# Side-chain requirements of a minibinder for a bacterial DM2 domain

Target, from a bacterial DM2 domain-containing protein: MAAKNNALNKPVTLSSELENVVGKGPMTRAQVTSKVWEHIKANDLQDANDRRMINPDAKLGAVIGKDQISMFKMTAAVSKHLT

Starting minibinder, 70 residues: QLSLSEKIDLLASAYRTYFLMEAGMPLEEAVERADKVAKKVAKRIKESSKDDFDEIADIFEEEFDKLENQ

This is the structural model for those sequences.
């Protein structure tokens, strides 16, 4: 395992809003990312014309906002809910 | 706090995860594409002095779009 990003390997604490989407923490940032994508796929939240864009449902919207957002901007928004 | 490097690594990881799950892209190709974008983003951030994760994500998206339109 690469040692370069040690802070990214430790569990983080999730907000209540994020736990509604991904389940109870603590968990690593990699686990959060994977579980967010599971939610997106399970609820078909990707835009039909541009699969990089996310159309949030109510649960995910509490974390990333209700408007369409790119997966990159989603990453930044989710990070605000981790400590 | 996440460092600049860690923020870029998270965005690159999101990119790789997307391609692996969505397109079945071979891991090696996903890594190569993400690395190209991450290097360009790091250079731009250095020049602009931006540190905010939201702004870094905007720049990452711009560089991603440039690579896709080559």
């Amino acid at each position: 395992m690469a040692a370069k990003n040690n802070a990214l390997n430790k569990p983080v604490t999730l907000s209540s809003e994020l736990e509604n989407v991904v389940g109870k923490g603590p968990m690593t940032r990699a686990q959060v990312t994977s579980k967010v994508w599971e939610h997106i796929k399970a609820n078909d939240l990707q835009d039909a014309n541009d699969r990089r864009m996310i159309n949030p449902d109510a649960k995910l919207g509490a974390v990333i906002g209700k408007d369409q957002i790119s997966m990159f901007k989603m990453t930044a928004a989710v990070s605000k809910h981790l400590t | 706090q996440l460092s600049l490097s860690e923020k870029i690594d998270l965005l690159a990881s999101a990119y790789r995860t997307y391609f692996l799950m969505e397109a079945g892209m071979p891991l090696e190709e996903a890594v190569e594409r993400a690395d190209k974008v991450a290097k360009k983003v790091a250079k731009r951030i250095k020049e602009s002095s931006k540190d905010d994760f939201d702004e870094i994500a905007d720049i990452f998206e711009e560089e991603f779009d440039k690579l896709e339109n080559q």

The site is largely helical. The target's Trp37, Met71, Phe72 and Thr75 offer a mostly nonpolar surface, bordered by the basic Lys41, Arg51, Arg52 and Lys73, with Leu8 and Arg29 at one end. Binder helix 1 runs from that end to target Lys41, while helix 3 covers target Phe72 and Lys73.

All structures and binding changes described here are computed, not measured. Each step mutates the parent, meaning the best binder so far.

## Helix 1 and its partners

The first step combines p.Leu2Trp and p.Glu6Ile, and the variant is predicted to associate less readily than the parent. Binder Trp2 keeps the leucine's contact with target Arg29 and reaches Ser79 and Leu82, while Ile6 touches target Ala7 as well as Leu8. These added contacts do not explain the decline, and the parent stands.

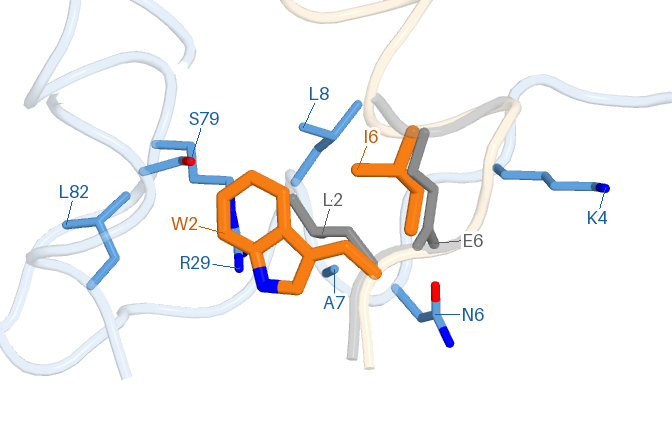
The mutations p.Leu2Trp and p.Glu6Ile near target Leu8, Arg29 and Leu82, with old side chains in gray, new ones in orange and target residues in blue. Throughout, dashed lines are the polar contacts of just the one model drawn; a bond that most other predictions lack is treated as absent in the text.

For p.Asp9Gln, p.Leu10Lys and p.Ala57Glu, the computed effect on binding is strongly unfavorable. The variant cannot be placed reliably on the target. In the parent, Asp9 hydrogen-bonds to target Asn5, Leu10 rests against target Leu8 and Arg29, and Ala57 against target Phe72 and Lys73. Charges may be costly at the two packed positions, where they would have to shed water.

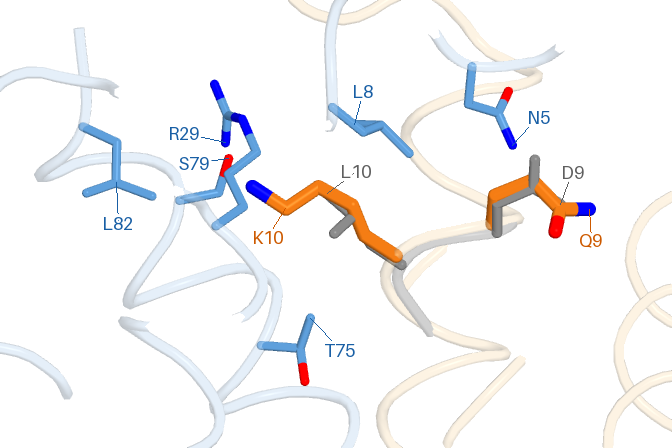
The mutations p.Leu10Lys and p.Asp9Gln, overlaid on the parent's pose near target Asn5, Leu8 and Arg29.

With p.Ser5Lys, p.Ala14Val, p.Glu22Asp and p.Glu61Asp, the predicted affinity improves. Binder Ala14 only grazes target Thr75, whereas the larger valine meets Met71, Phe72 and Thr75, plausibly filling a hydrophobic gap. Binder Asp61 keeps the glutamate's contacts with target Ser70 and Phe72 and adds a salt bridge and a backbone hydrogen bond with Arg52. The binder's shortened residue 22 retains its partners, and residue 5 has no stable contact in either form. Credit cannot be divided, and all four mutations enter the parent.

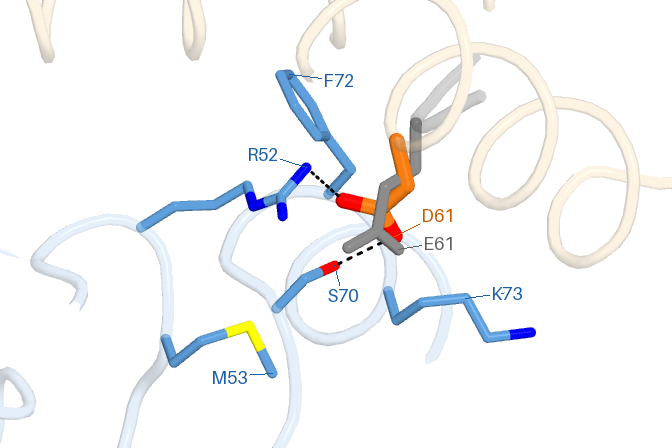
The mutation p.Glu61Asp beside target Arg52, Ser70 and Phe72.

## Helix 3 and the basic rim

The variant carrying p.Glu6Trp, p.Phe53Trp, p.Asp61Trp and p.Phe64Tyr is modelled as a much weaker binder than the parent. Binder Trp61 lies against the target but gives up the aspartate's polar bonds to target Arg52 and Ser70, and Tyr64 loses target Met71. Binder Trp6 trades a hydrogen bond to the backbone of target Ala7 for broader packing, while Trp53 keeps the same partners. Added bulk seems a poor substitute for the polar bonds.

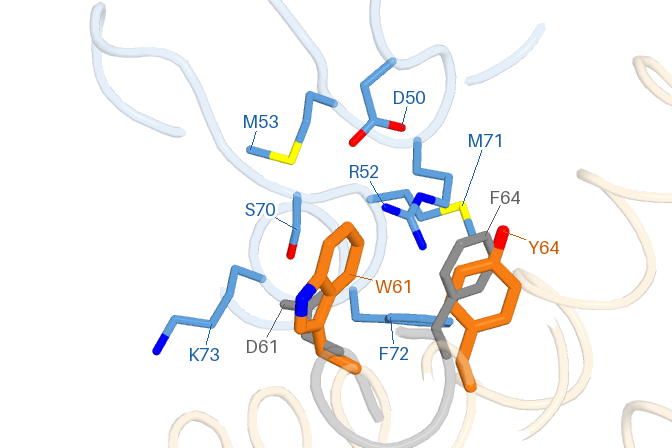
The mutations p.Asp61Trp and p.Phe64Tyr among target Arg52, Met53, Ser70 and Phe72.

The expected effect of p.Glu6Phe, p.Tyr15Leu, p.Phe53Tyr and p.Asp54Glu is weaker binding. Binder Phe6 gains target Arg29 but cannot hydrogen-bond to Ala7 through its side chain. Binder Glu54 preserves the salt bridge to target Lys73 but not the backbone hydrogen bond. Positions 15 and 53 keep their partners, although binder Val14 and Asp61 slip away from target Phe72.

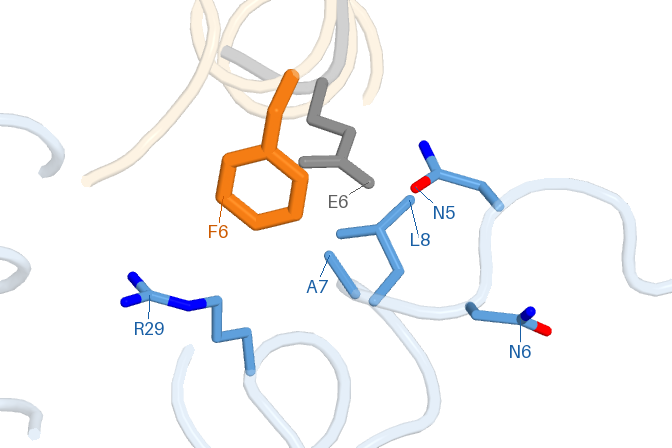
The mutation p.Glu6Phe near target Ala7, Leu8 and Arg29.

A variant with p.Glu6Lys, p.Asp54Ser, p.Phe60His and p.Asp65Glu is predicted to associate far less readily. No dependable complex emerges, so only the parent's contacts offer clues. The mutations remove an acid paired with target Lys73, lengthen another paired with Arg52 and put a more polar ring against Phe72. The binder also becomes more positive, which may suit this basic site poorly.

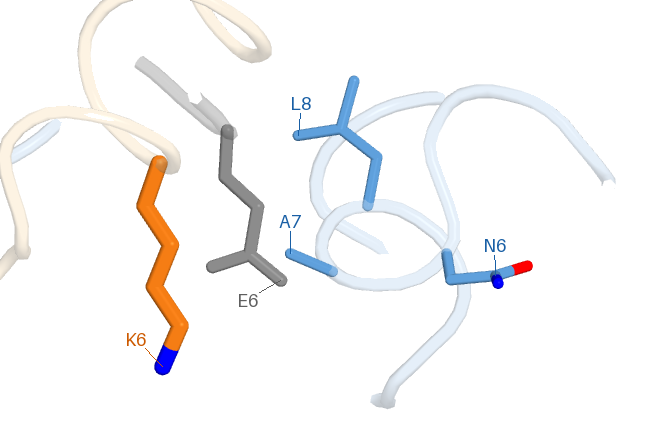
The mutation p.Glu6Lys beside target Asn6, Ala7 and Leu8.

Together, p.Glu6Arg, p.Asp22Leu, p.Asp54Thr and p.Asp65Glu have a strongly unfavorable modelled effect. Binder Leu22 touches target Gln46 but forfeits the salt bridges to Lys41 and Arg51. Binder Thr54 loses target Lys73, Glu65 scarcely meets target Arg52, and Arg6 loses the hydrogen bond to target Ala7. Broken charge pairing along the rim is the likeliest cause.

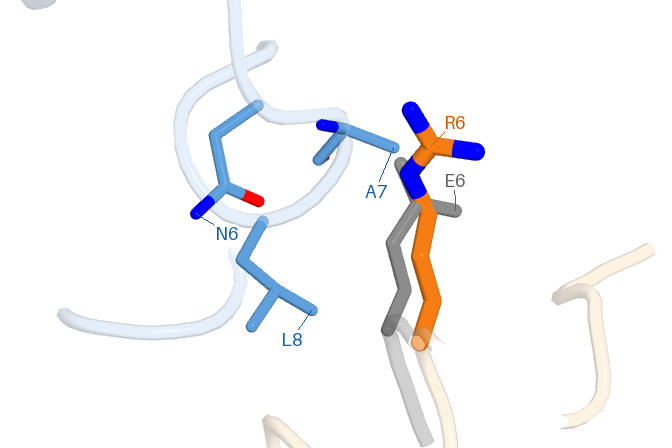
The mutation p.Glu6Arg beside target Asn6, Ala7 and Leu8.

With p.Leu11Lys, p.Tyr15Arg, p.Asp54Pro and p.Asp61Asn, the predicted affinity falls sharply. The binding geometry is unresolved. In the parent, Leu11 and Tyr15 both cover target Phe72, a nonpolar setting that probably disfavors their charged replacements. Two acids facing the rim also disappear, and proline may distort helix 3. As in the preceding four steps, nothing is carried forward.

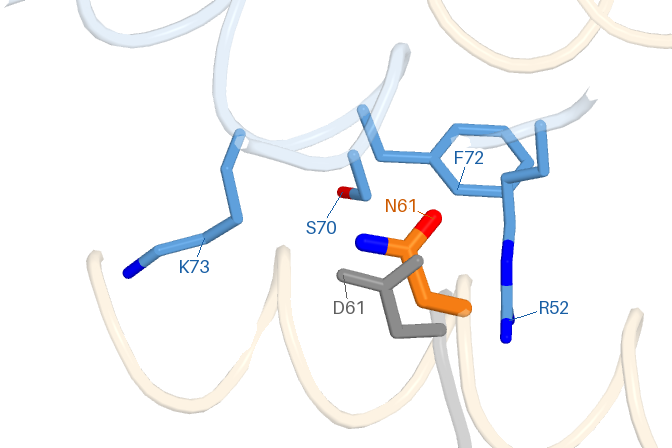
The mutation p.Asp61Asn, overlaid on the parent's pose near target Arg52, Ser70 and Phe72.

## The flanks at target Leu8 and Arg52

Set against the parent, the variant with p.Glu6His, p.Leu10Tyr and p.Phe64Arg is a stronger predicted binder. The parent's Leu10 touches only target Thr75, whereas tyrosine spans Leu8, Arg29 and Thr75, and binder Val14 and Thr17 now reach target Thr33. This packing may outweigh two apparent costs: binder His6 lacks the hydrogen bond to target Ala7, and Arg64, though still against target Phe72, brings a like charge close to Arg52. All three mutations are retained, their separate effects unknown.

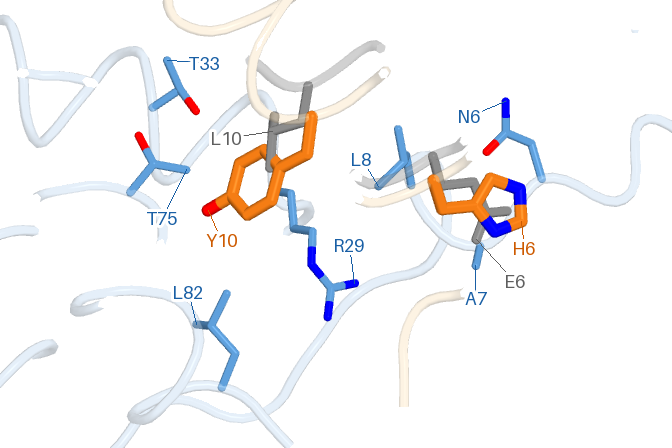
The mutations p.Leu10Tyr and p.Glu6His near target Ala7, Leu8, Arg29 and Thr75.

The expected result of p.His6Asn and p.Phe60Ile is much weaker binding. The new asparagine leaves target Ala7 for Leu8 and hydrogen-bonds to the target's own Asn6, while binder Ile60 still meets target Phe72. Loss of aromatic packing could matter, but the contacts do not account for so large a change.

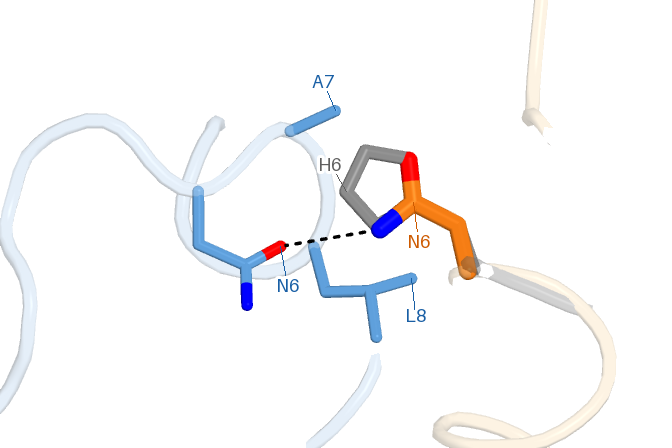
The mutation p.His6Asn beside target Asn6, Ala7 and Leu8.

After p.Leu2Met, p.Tyr15Phe and p.Asp22Lys, the binder is predicted to associate far less readily. Binder Met2 and Phe15 keep their respective partners, target Arg29 and Phe72. Binder Lys22, however, loses the aspartate's whole network with target Lys41, Gln46 and Arg51, which makes the charge reversal the leading suspect.

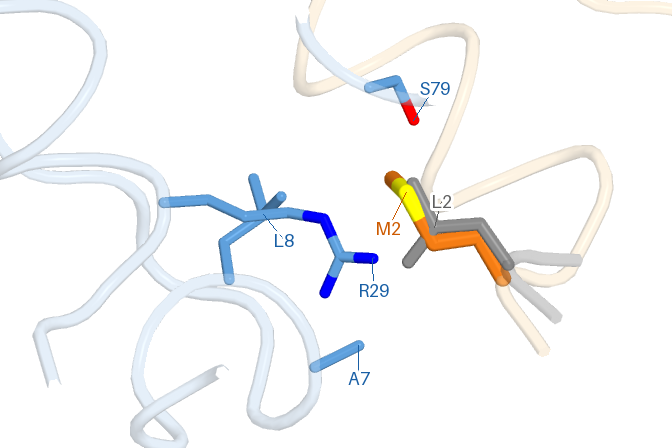
The mutation p.Leu2Met near target Leu8, Arg29 and Ser79.

For p.Tyr10Leu, p.Thr17Ile, p.Met21Glu and p.Arg64Phe, the computed effect is unfavorable. Binder Leu10 withdraws from target Leu8 and Arg29, Ile17 loses target Thr33, and Glu21 abandons the methionine's packing against target Trp37 and Glu38. Binder Phe64 regains target Met71 and removes the like-charge pairing, apparently without offsetting the losses along helix 1.

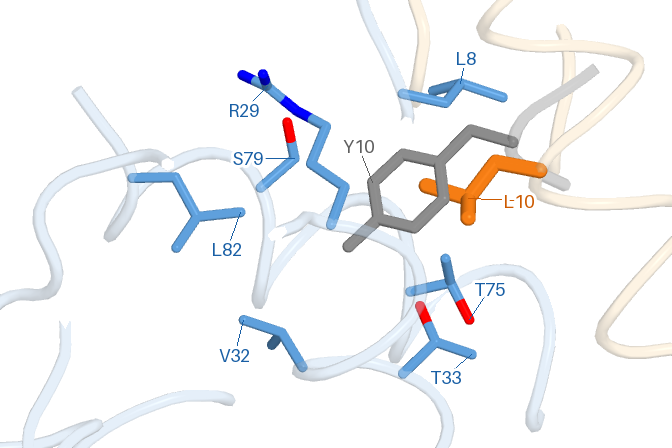
The mutation p.Tyr10Leu among target Leu8, Arg29, Thr33 and Thr75.

With p.Tyr10Asn, p.Phe53Ala and p.Asp65Glu, the modelled affinity declines steeply. Binder Asn10 keeps only target Leu8, and Ala53 hardly reaches the surface at target Ala76 and Ser79 that phenylalanine covers. Binder Glu65 again fails to bridge to target Arg52. Removing two rings probably leaves the interface underpacked.

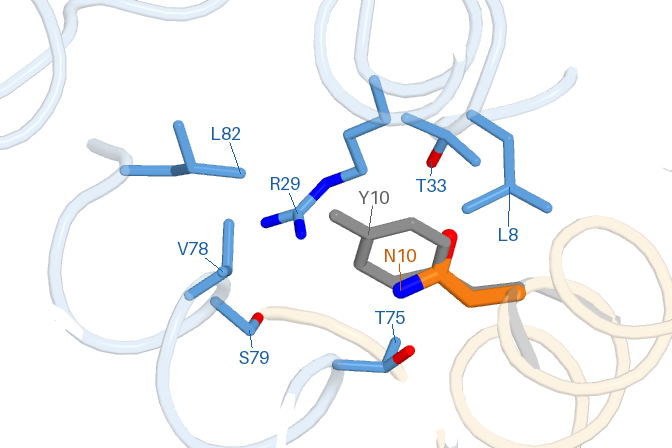
The mutation p.Tyr10Asn among target Leu8, Arg29 and Thr75.

The variant bearing p.Asp9Glu, p.Tyr10Leu, p.Met21Glu and p.Arg64Phe is a weaker predicted binder than the parent. Binder residue 9 remains marginal, Leu10 loses target Arg29, and Glu21 again leaves target Trp37. Because the decline recurs without p.Thr17Ile, the three shared mutations are implicated, though only as a group.

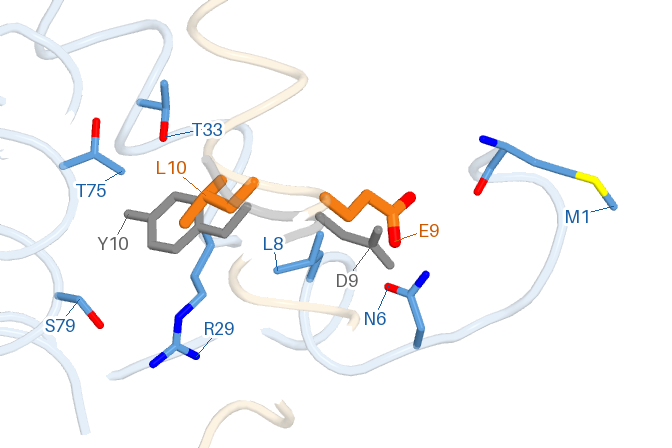
The mutations p.Tyr10Leu and p.Asp9Glu near target Asn6, Leu8, Arg29 and Thr75.

## Around target Met71 and the arginine loop

The predicted consequence of p.Asp9Lys and p.Arg64Tyr is weaker binding. Binder Lys9 settles against target Leu8, and Tyr64 keeps target Arg52 and Phe72 without the like charge. Neither contact explains the result, although elsewhere binder Asp54 loses a salt bridge to target Lys80 and Val14 loses target Met71. The parent remains that of the ninth step.

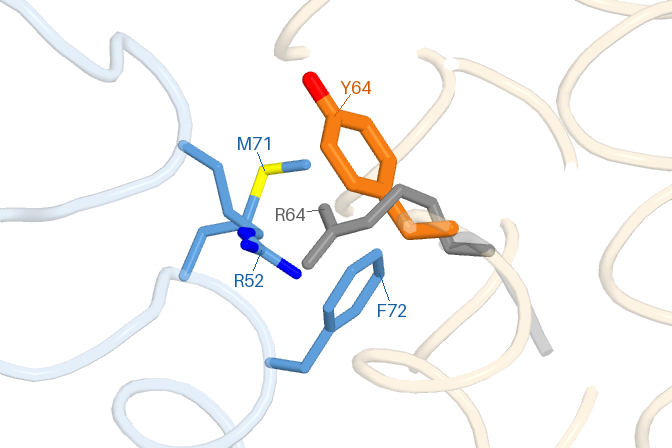
The mutation p.Arg64Tyr beside target Arg52, Met71 and Phe72.

With p.His6Asp and p.Tyr18Phe, the binder is predicted to associate more readily. Binder Phe18 keeps the tyrosine's contacts with target Trp37, Arg52 and Met71 and adds Arg51, suggesting that the ring fits better without its hydroxyl. Binder Asp6 touches target Ala7 just as histidine does, and its charge may complement the basic target. Both mutations are kept, although binder Asp61 loses its hydrogen bond to target Ser70.

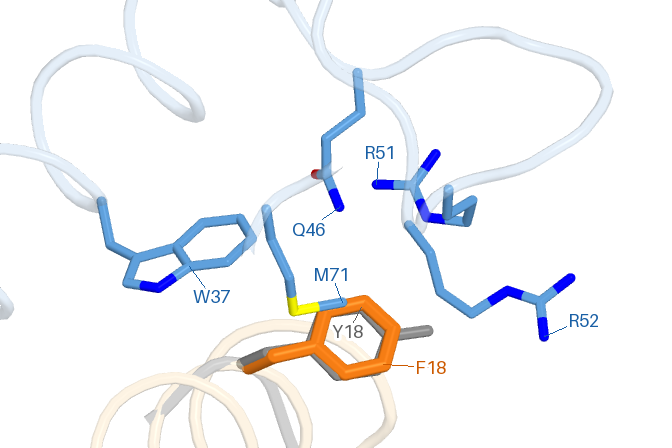
The mutation p.Tyr18Phe among target Trp37, Arg51, Arg52 and Met71.

## The interface as a whole

This last variant is the best design overall: QLSLKDKIDYLASVYRTFFLMDAGMPLEEAVERADKVAKKVAKRIKESSKDDFDEIADIFDEERDKLENQ

It differs from the start by p.Ser5Lys, p.Glu6Asp, p.Leu10Tyr, p.Ala14Val, p.Tyr18Phe, p.Glu22Asp, p.Glu61Asp and p.Phe64Arg. Its predicted binding is far better, and its interface is modelled with confidence.

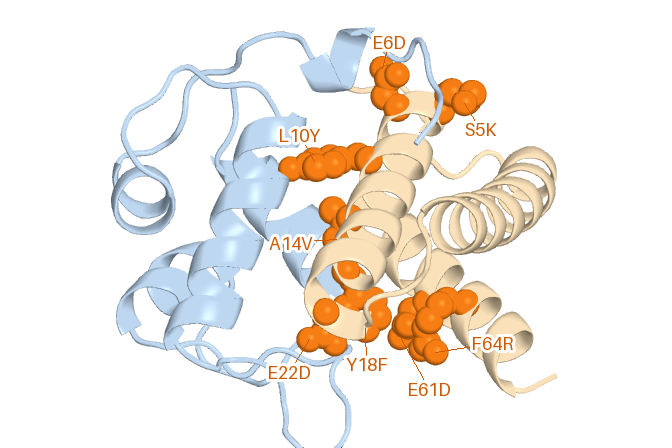
The final complex, with the target in pale blue, the binder in pale orange and side chains that differ from the start as orange spheres.

The predictions favor a largely nonpolar face on binder helix 1: Tyr10 spanning target Leu8, Arg29 and Thr75, Val14 against target Met71, and Phe18 and Met21 against target Trp37. Binder Leu11, Tyr15, Ala57 and Phe60 surround target Phe72, while binder Phe53 covers target Ala76 and Ser79. Around this core they favor short acids, notably binder Asp22 facing target Lys41 and Arg51, Asp54 and Asp58 facing target Lys73, and Asp61 beside target Phe72. Arginine is tolerated at binder position 64 despite the neighboring like charge.

They disfavor variants that put charges at the binder's packed positions 10, 11, 15, 21 or 57, remove the acids at 22, 54 or 61, lengthen Asp65, or replace Phe53 or Phe60. Since every step changes several residues, these preferences are inferred from combinations. Taken together, they point to close nonpolar packing bordered by well-placed carboxylates, with no assured gain from bulk alone.